A binder for this site on a DUF2203 domain-containing protein has to deal with two kinds of chemistry. The helices mix glutamate and arginine with nonpolar side chains, while the neighbouring loops offer proline and aromatic rings. The problem is to cover the greasy parts without leaving polar groups short of partners.

The target sequence: MPRLSKRTFSYDEAISLFPHVRDLTRAAVQQIETLVHTLESRGELETRRQELEEAQERIFRAWAQRVQALGAEVKGPWLVDWDSGDGYYCWRFPEEALAFFHSYEDGFAGRLPIN

The starting binder, a nanobody: EVQLVESGGGLVQPGGSLRLSCAASGFTVKSHIMAWFRQAPGKEREGVSGIFSLADYTYYADSVKGRFTISSDNAKNTVYLQMNSLRPEDTAVYYCARSLIIRPPGLDPEQYDYWGKGTLVTVSS

In silico complex, binder last:
């Protein structure tokens, strides 16, 4: 199924969703970091590499699907854009706030602070 | 056993092009952040470009944007760096690197846990 919704957001609408997206993202990152730490502490990181690869892919895809279900767009690890109709409100973990915007043409690298 | 083998370096004139390859074994490039770094004589290793092909995401150092293109062929487990409009300051040993953990995009060498041996690129008239 393609993305469940295509939607534009005012800044206020994106801000209201942002804490949920931030929490989903923190949880996904924490799942991966916990697994890596566990394997490292057991000296198993290299011997169980395929297991780690499969888990990272699964966690990333599940996270992306949940973010997309809210109408936001996933543009990379752990990068979320909200389509404003004129460009994107742009957030990348672990930034504390939704504080950047870029035009459709400029992309993440050309993003500017909103204030 | 994890290996990264770079190839494609050589001598080229300013304005020329080269394509570097990084053949990986012992892991799947698709599921990792892969990057190219370079080190010129007497300088610190610096990030050039990175790719996370699971999300179709690429990024570049400012000094190479518009001239270099990173890509992957996941069926061949290989990452490429197409280098166009080469300049003398691009002269360096180019290294392929891998990050195990899916992280925000970055060109900090400390984020990468495996490195190839490098391939020399010389841009000289």
């Amino acid at each position: 199924m393609p993305r469940l919704s295509k939607r534009t957001f005012s800044y206020d609408e994106a801000i209201s969703l942002f804490p949920h997206v931030r929490d989903l993202t923190r949880a996904a990152v924490q799942q991966i970091e916990t697994l890596v730490h566990t394997l490292e502490s057991r000296g198993e990181l290299e011997t169980r590499r395929q297991e780690l690869e499969e888990a990272q892919e699964r966690i990333f895809r599940a996270w992306a699907q949940r973010v997309q279900a809210l109408g936001a767009e996933v543009k990379g690890p752990w990068l979320v854009d909200w389509d404003s109709g004129d460009g994107y409100y742009c957030w990348r973990f672990p930034e504390e706030a939704l504080a950047f915007f870029h035009s459709y043409e400029d992309g993440f690298a050309g993003r500017l602070p909103i204030n | 056993e994890v290996q990264l083998v770079e190839s494609g370096g050589g001598l080229v004139q300013p304005g020329g092009s080269l394509r570097l390859s990084c053949a990986a074994s012992g892991f799947t490039v698709k599921s990792h952040i892969m990057a190219w770094f370079r080190q010129a004589p007497g300088k610190e290793r610096e990030g050039v470009s990175g790719i996370f092909s699971l999300a179709d995401y690429t990024y570049y150092a400012d000094s190479v944007k518009g001239r270099f293109t990173i890509s992957s062929d996941n069926a061949k487990n290989t990452v490429y760096l197409q280098m166009n409009s080469l300049r003398p300051e691009d002269t360096a040993v180019y290294y392929c690197a891998r990050s195990l953990i899916i992280r925000p995009p970055g060109l900090d060498p400390e984020q990468y846990d495996y490195w190839g041996k490098g391939t020399l690129v010389t841009v000289s008239s």

All structures here were predicted, and each verdict on binding was computed from them rather than measured. Numbering is sequential along each chain, not an antibody scheme. Mutations were always in the nanobody, and each variant was built on and compared with the best design so far, which I call the reference.

Binding was modelled for L54R, which hurt it badly. The binder's Leu54, in CDR2, had rested against target Glu57 and Phe60, and with arginine there was no reliable placement of the nanobody. Pairing with Glu57 might look attractive, but a charge beside the phenyl ring and near target Arg61 probably cost more than it returned.

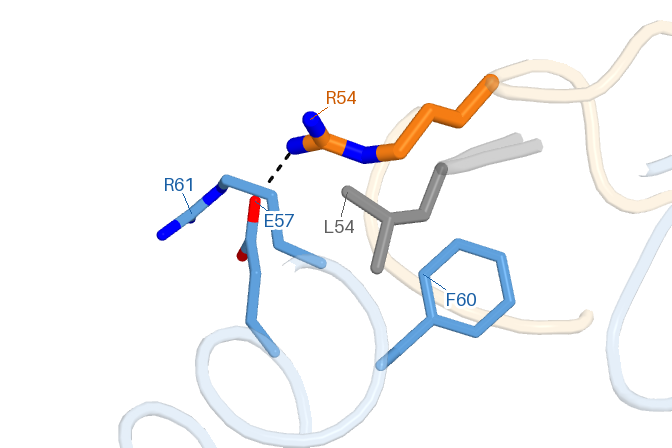
L54R with target Glu57, Phe60 and Arg61, showing the old side chain in gray, the new one in orange and target residues in blue. Dashes in these pictures mark polar contacts in a single prediction; only those that persist from model to model count as bonds in the text.

With L54N and Y57M together, predicted binding went down sharply, and the complex was too uncertain to interpret. The binder's Tyr57, also in CDR2, had covered target Lys75, Gly76 and Leu79. Removing that ring or putting a polar amide by target Phe60 could each have been harmful.

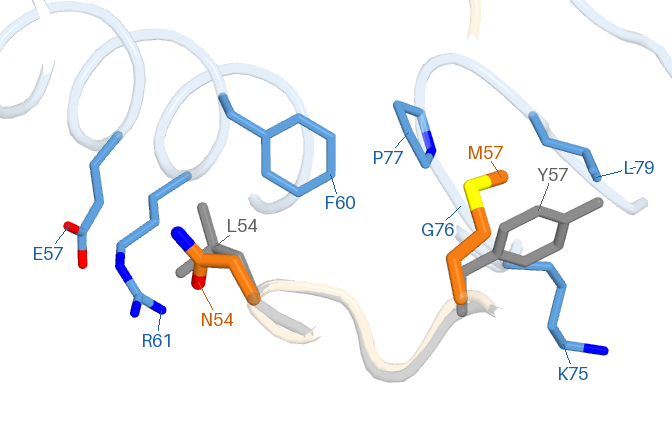
L54N and Y57M laid onto the earlier design's pose, with target Glu57, Phe60, Lys75, Gly76 and Leu79.

The predicted outcome for L54H, against the reference, was a loss. Histidine still touched target Glu57 and Phe60, and the binder's Ile101 even picked up target Ile32. The contacts alone did not explain this, though imidazole may have been too polar a substitute for leucine.

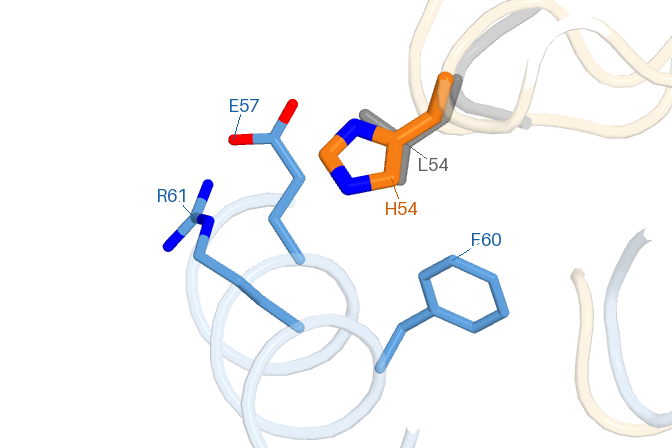
L54H beside target Glu57, Phe60 and Arg61.

Computed binding after I102L was about the same. This CDR3 residue kept its backbone hydrogen bonds to target Gln56 and Trp78 and still leaned on Gln56 and Phe60, but gave up its packing against Pro77 and Trp78. Main-chain bonds do not require a particular branching pattern, which may explain the tolerance. Isoleucine stayed.

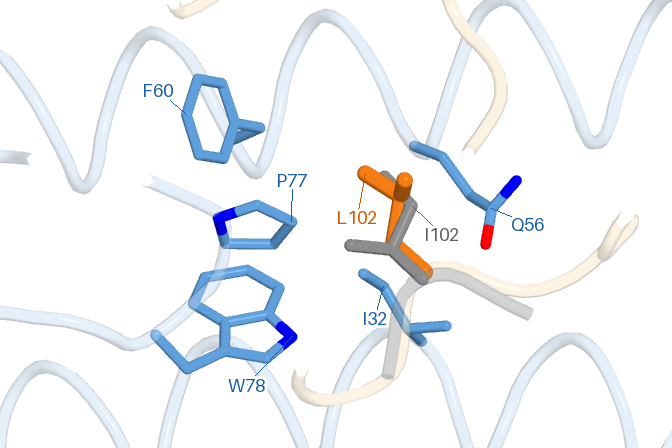
I102L among target Ile32, Gln56, Phe60, Pro77 and Trp78.

L54M neither helped nor hurt predicted binding. Methionine retained target Glu57 and Phe60 and reached Arg61, while the binder's Tyr114 lost its hold on target Glu46. A flexible, nonpolar chain seemed an adequate replacement for leucine, but the reference did not change.

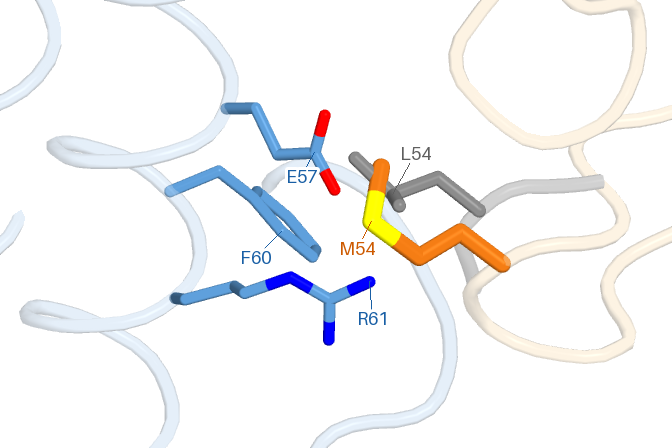
L54M beside target Glu57, Phe60 and Arg61.

With T28F and L100M, modelled binding went down. In CDR1, Thr28 had only grazed target Glu53, and phenylalanine found no lasting partner. In CDR3, Met100 kept leucine's contacts with target Arg49, Leu52 and Gln56 but lost Leu45. The binder's Tyr114 also let go of target Glu46. Either mutation could have been responsible.

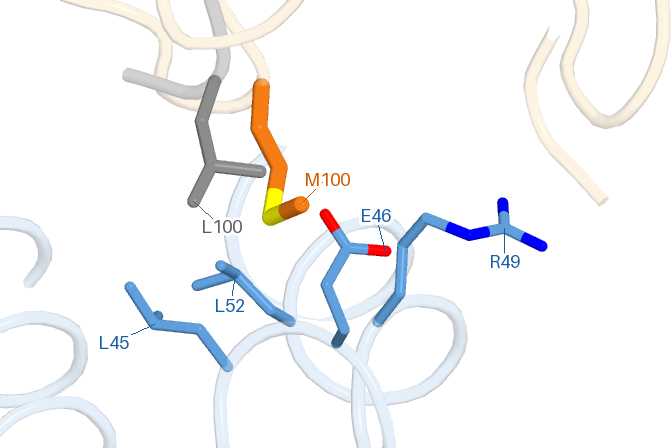
L100M with target Leu45, Glu46, Arg49 and Leu52.

The computed outcome for G106S was a gain, making this variant the reference. Neither glycine nor serine at this CDR3 position held a steady contact with the target. Elsewhere, binder Thr28 gained a hydrogen bond to target Glu53, and binder Ala55 and Ile101 met target Gly76 and Gln56, respectively. Some packing against target Pro77 and Glu46 was lost. Serine allows fewer backbone conformations than glycine, so I suspect an indirect effect on loop shape.

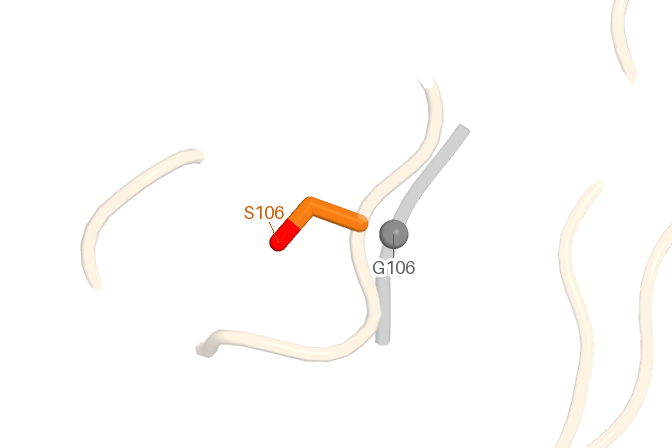
G106S, with no target residue near enough to draw.

Predicted binding after S53T was essentially unchanged, and the mutation was not kept. Neither side chain at this CDR2 position engaged the target, so the extra methyl group apparently had little to offer. The binder's Ile101 slipped away from target Gln56 without evident cost.

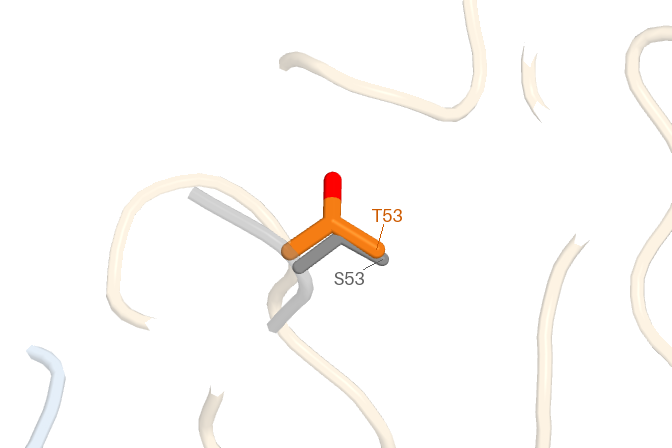
S53T, with no target residue within drawing range.

Binding was modelled for S31N, which hurt it. Ser31 in CDR1 had sat against target Glu53 and hydrogen-bonded to Glu57, whereas asparagine only brushed them. A short hydroxyl probably met the carboxylate at a distance and angle that the longer amide could not match. A new contact between binder Tyr57 and target Lys75 did not compensate.

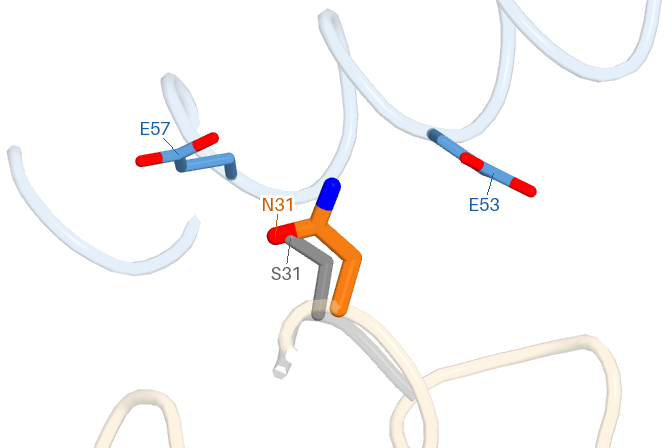
S31N with target Glu53 and Glu57.

With P104L, predicted binding dropped steeply. Pro104 in CDR3 had nestled against target Trp78 and Phe93, and the leucine variant yielded no trustworthy bound arrangement. Proline both fits well against aromatic rings and restricts the backbone, so hydrophobicity alone was probably no substitute.

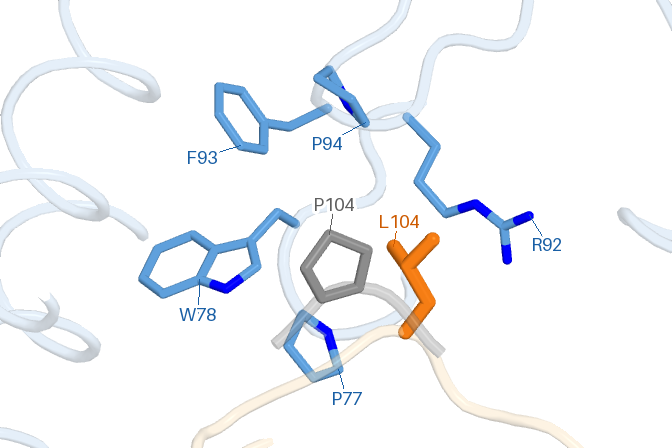
P104L with target Pro77, Trp78, Arg92 and Phe93.

The modelled outcome for S53A plus D56N was a wash. Neither CDR2 position had a persistent target partner before or after, which may be why removing a hydroxyl and a negative charge made so little difference. Neither mutation was carried forward.

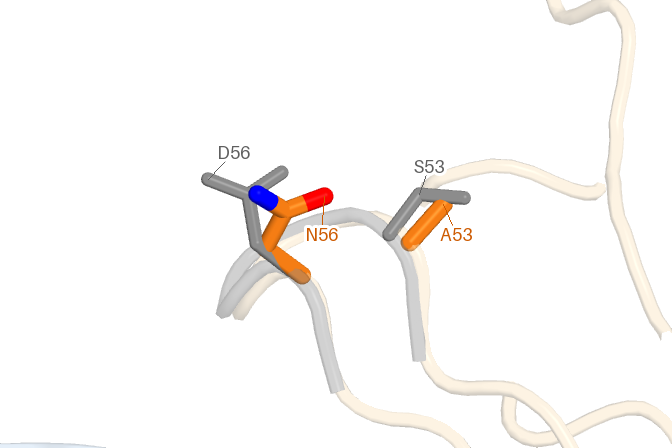
S53A and D56N, with no target residue close enough to show.

Computed binding after P104G was weaker. Glycine lost proline's contacts with target Trp78 and Phe93 and merely skimmed Pro77. Other contacts shifted too, including the loss of binder Val2 against target Arg49. With both a larger and a smaller residue doing worse, the proline ring itself seemed to matter.

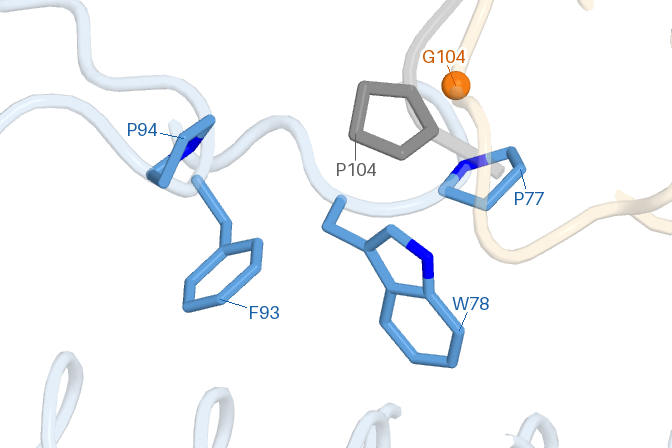
P104G with target Pro77, Trp78, Phe93 and Pro94.

H32R hurt predicted binding. His32 in CDR1 had touched target Glu53, and arginine kept that contact while adding a salt bridge. The binder's Arg98 also paired with Glu53. However, binder Gly26 and Thr28 lost their hydrogen bonds to target Arg49 and Glu53, respectively. My reading is that the new ion pairs did not repay the disturbance to CDR1.

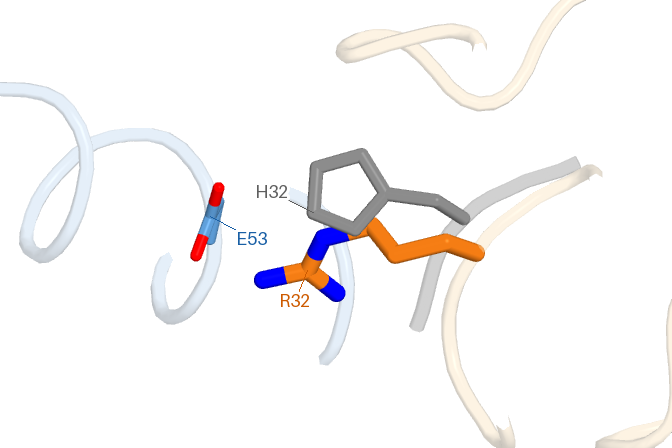
H32R next to target Glu53.

With S31R and H32R combined, modelled binding fell a long way, and no dependable complex emerged. The original residues had met target Glu53 and Glu57, so the charges looked complementary. But the serine hydroxyl was gone, and adjacent arginines probably crowded the loop. This was a larger loss than H32R alone.

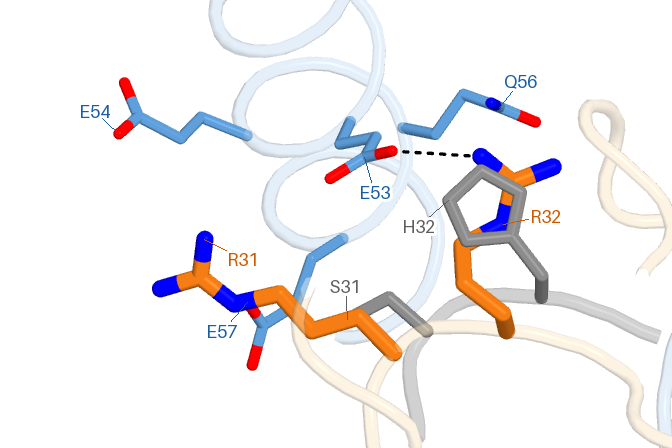
S31R and H32R with target Glu53, Glu54, Gln56 and Glu57.

The predicted outcome for A55T with P105L was a gain, and both entered the reference. In CDR2, Thr55 kept alanine's contacts with target Phe60 and Gly76. In CDR3, Pro105 had lain against target Pro77 and Arg92, whereas Leu105 made a backbone hydrogen bond to Arg92. Threonine may have filled its space better, or replacing proline may have let the backbone settle. Neither was tested alone.

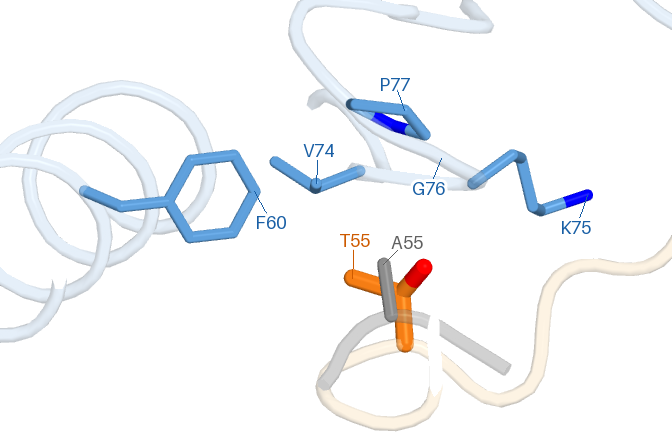
A55T with target Phe60, Val74, Lys75, Gly76 and Pro77.

Modelled binding after Y57F was stronger, and the mutation was kept. The ring stayed on target Gly76, Pro77 and Leu79 but exchanged Lys75 for Phe108, which the binder's Tyr59 now reached as well. Dropping the hydroxyl plausibly let the ring sit more comfortably in this largely nonpolar patch.

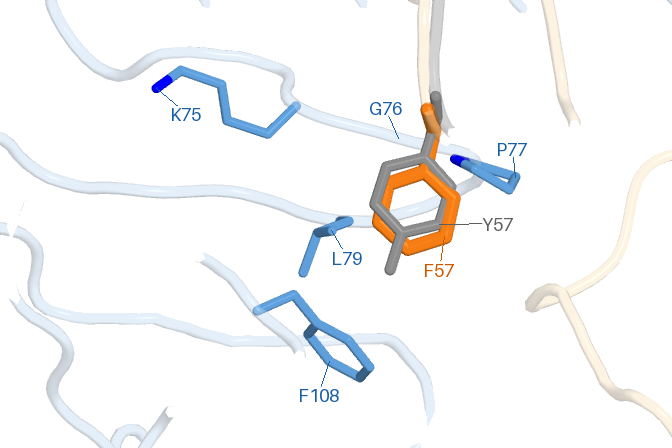
Y57F with target Lys75, Gly76, Pro77, Leu79 and Phe108.

Binding was computed for H32S with L54M, which helped it, and both were carried forward. Ser32 gave up histidine's contact with target Glu53, while binder Arg98 formed a salt bridge to that glutamate. Met54 held target Glu57 and Phe60 but lacked the Arg61 contact that leucine had by then. Binder Ser31 and Leu100 gained packing against target Glu57 and Arg49, respectively. The smaller serine may have made room, but L54M had been neutral only in an earlier background, so the credit could not be assigned.

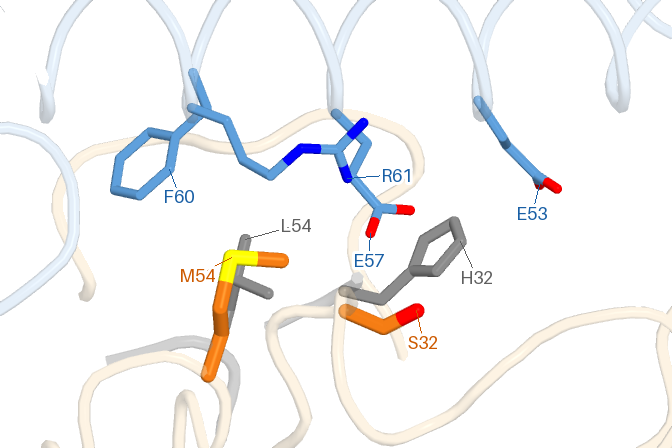
H32S and L54M with target Glu53, Glu57, Phe60 and Arg61.

With T55I and Y59R, predicted binding went down. Ile55 touched target Phe60 and Gly76, just as threonine had. Tyr59 in CDR2 had covered target Phe108 and Ala109, whereas arginine left them and sat near target Arg92. Binder Phe57 also lost Phe108, and the salt bridge from binder Arg98 disappeared. Lost aromatic packing and charge repulsion were plausible causes, although T55I may have contributed.

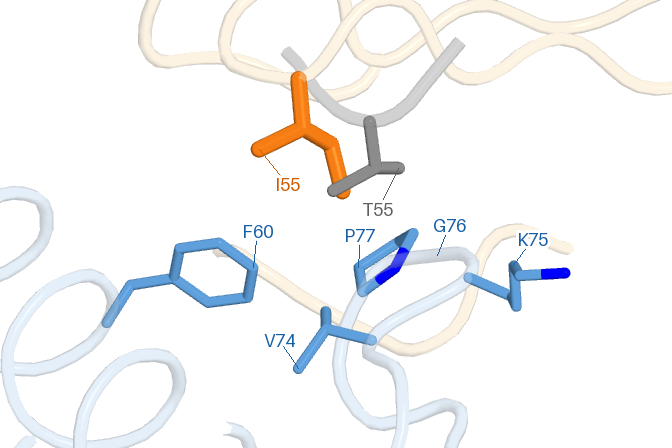
T55I with target Phe60, Val74, Lys75, Gly76 and Pro77.

The best design overall carried H32S, L54M, A55T, Y57F, P105L and G106S. It was predicted to bind far better than the starting nanobody, with a confidently modelled interface.

Its sequence: EVQLVESGGGLVQPGGSLRLSCAASGFTVKSSIMAWFRQAPGKEREGVSGIFSMTDFTYYADSVKGRFTISSDNAKNTVYLQMNSLRPEDTAVYYCARSLIIRPLSLDPEQYDYWGKGTLVTVSS

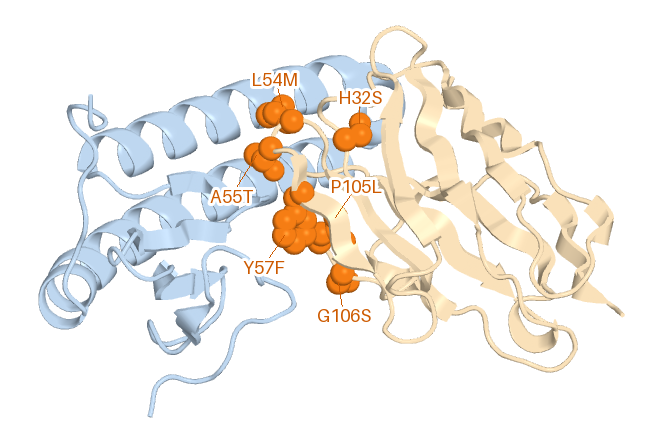
The whole final complex, with the target in pale blue, the binder in pale orange and side chains that differ from the start as orange spheres.

For anyone designing against this site, the predictions favored a largely nonpolar CDR2 face over target Phe60, Pro77, Leu79 and Phe108. On the binder, that meant leucine or methionine at 54 and phenylalanine at 57, supported by Phe52, Thr55 and Tyr59. In CDR3 they favored proline at 104 against the target's aromatic rings, and isoleucine or leucine at 102 with its backbone bonded to target Gln56 and Trp78. Binder Leu100 covered a helical patch, Ser106 seemed to help indirectly, and Leu105 was favored in company with Thr55.

At the target's glutamates, the best-predicted arrangement was binder Ser31 hydrogen-bonded to Glu57 and binder Arg98 paired with Glu53, with a small residue at binder position 32. The changes to avoid in the binder were polar or charged residues at 54, replacement of Pro104, longer side chains at 31, and arginine at 32 or probably 59. A nearby glutamate was not reason enough to add a positive charge, since every variant that introduced arginine was predicted to bind worse.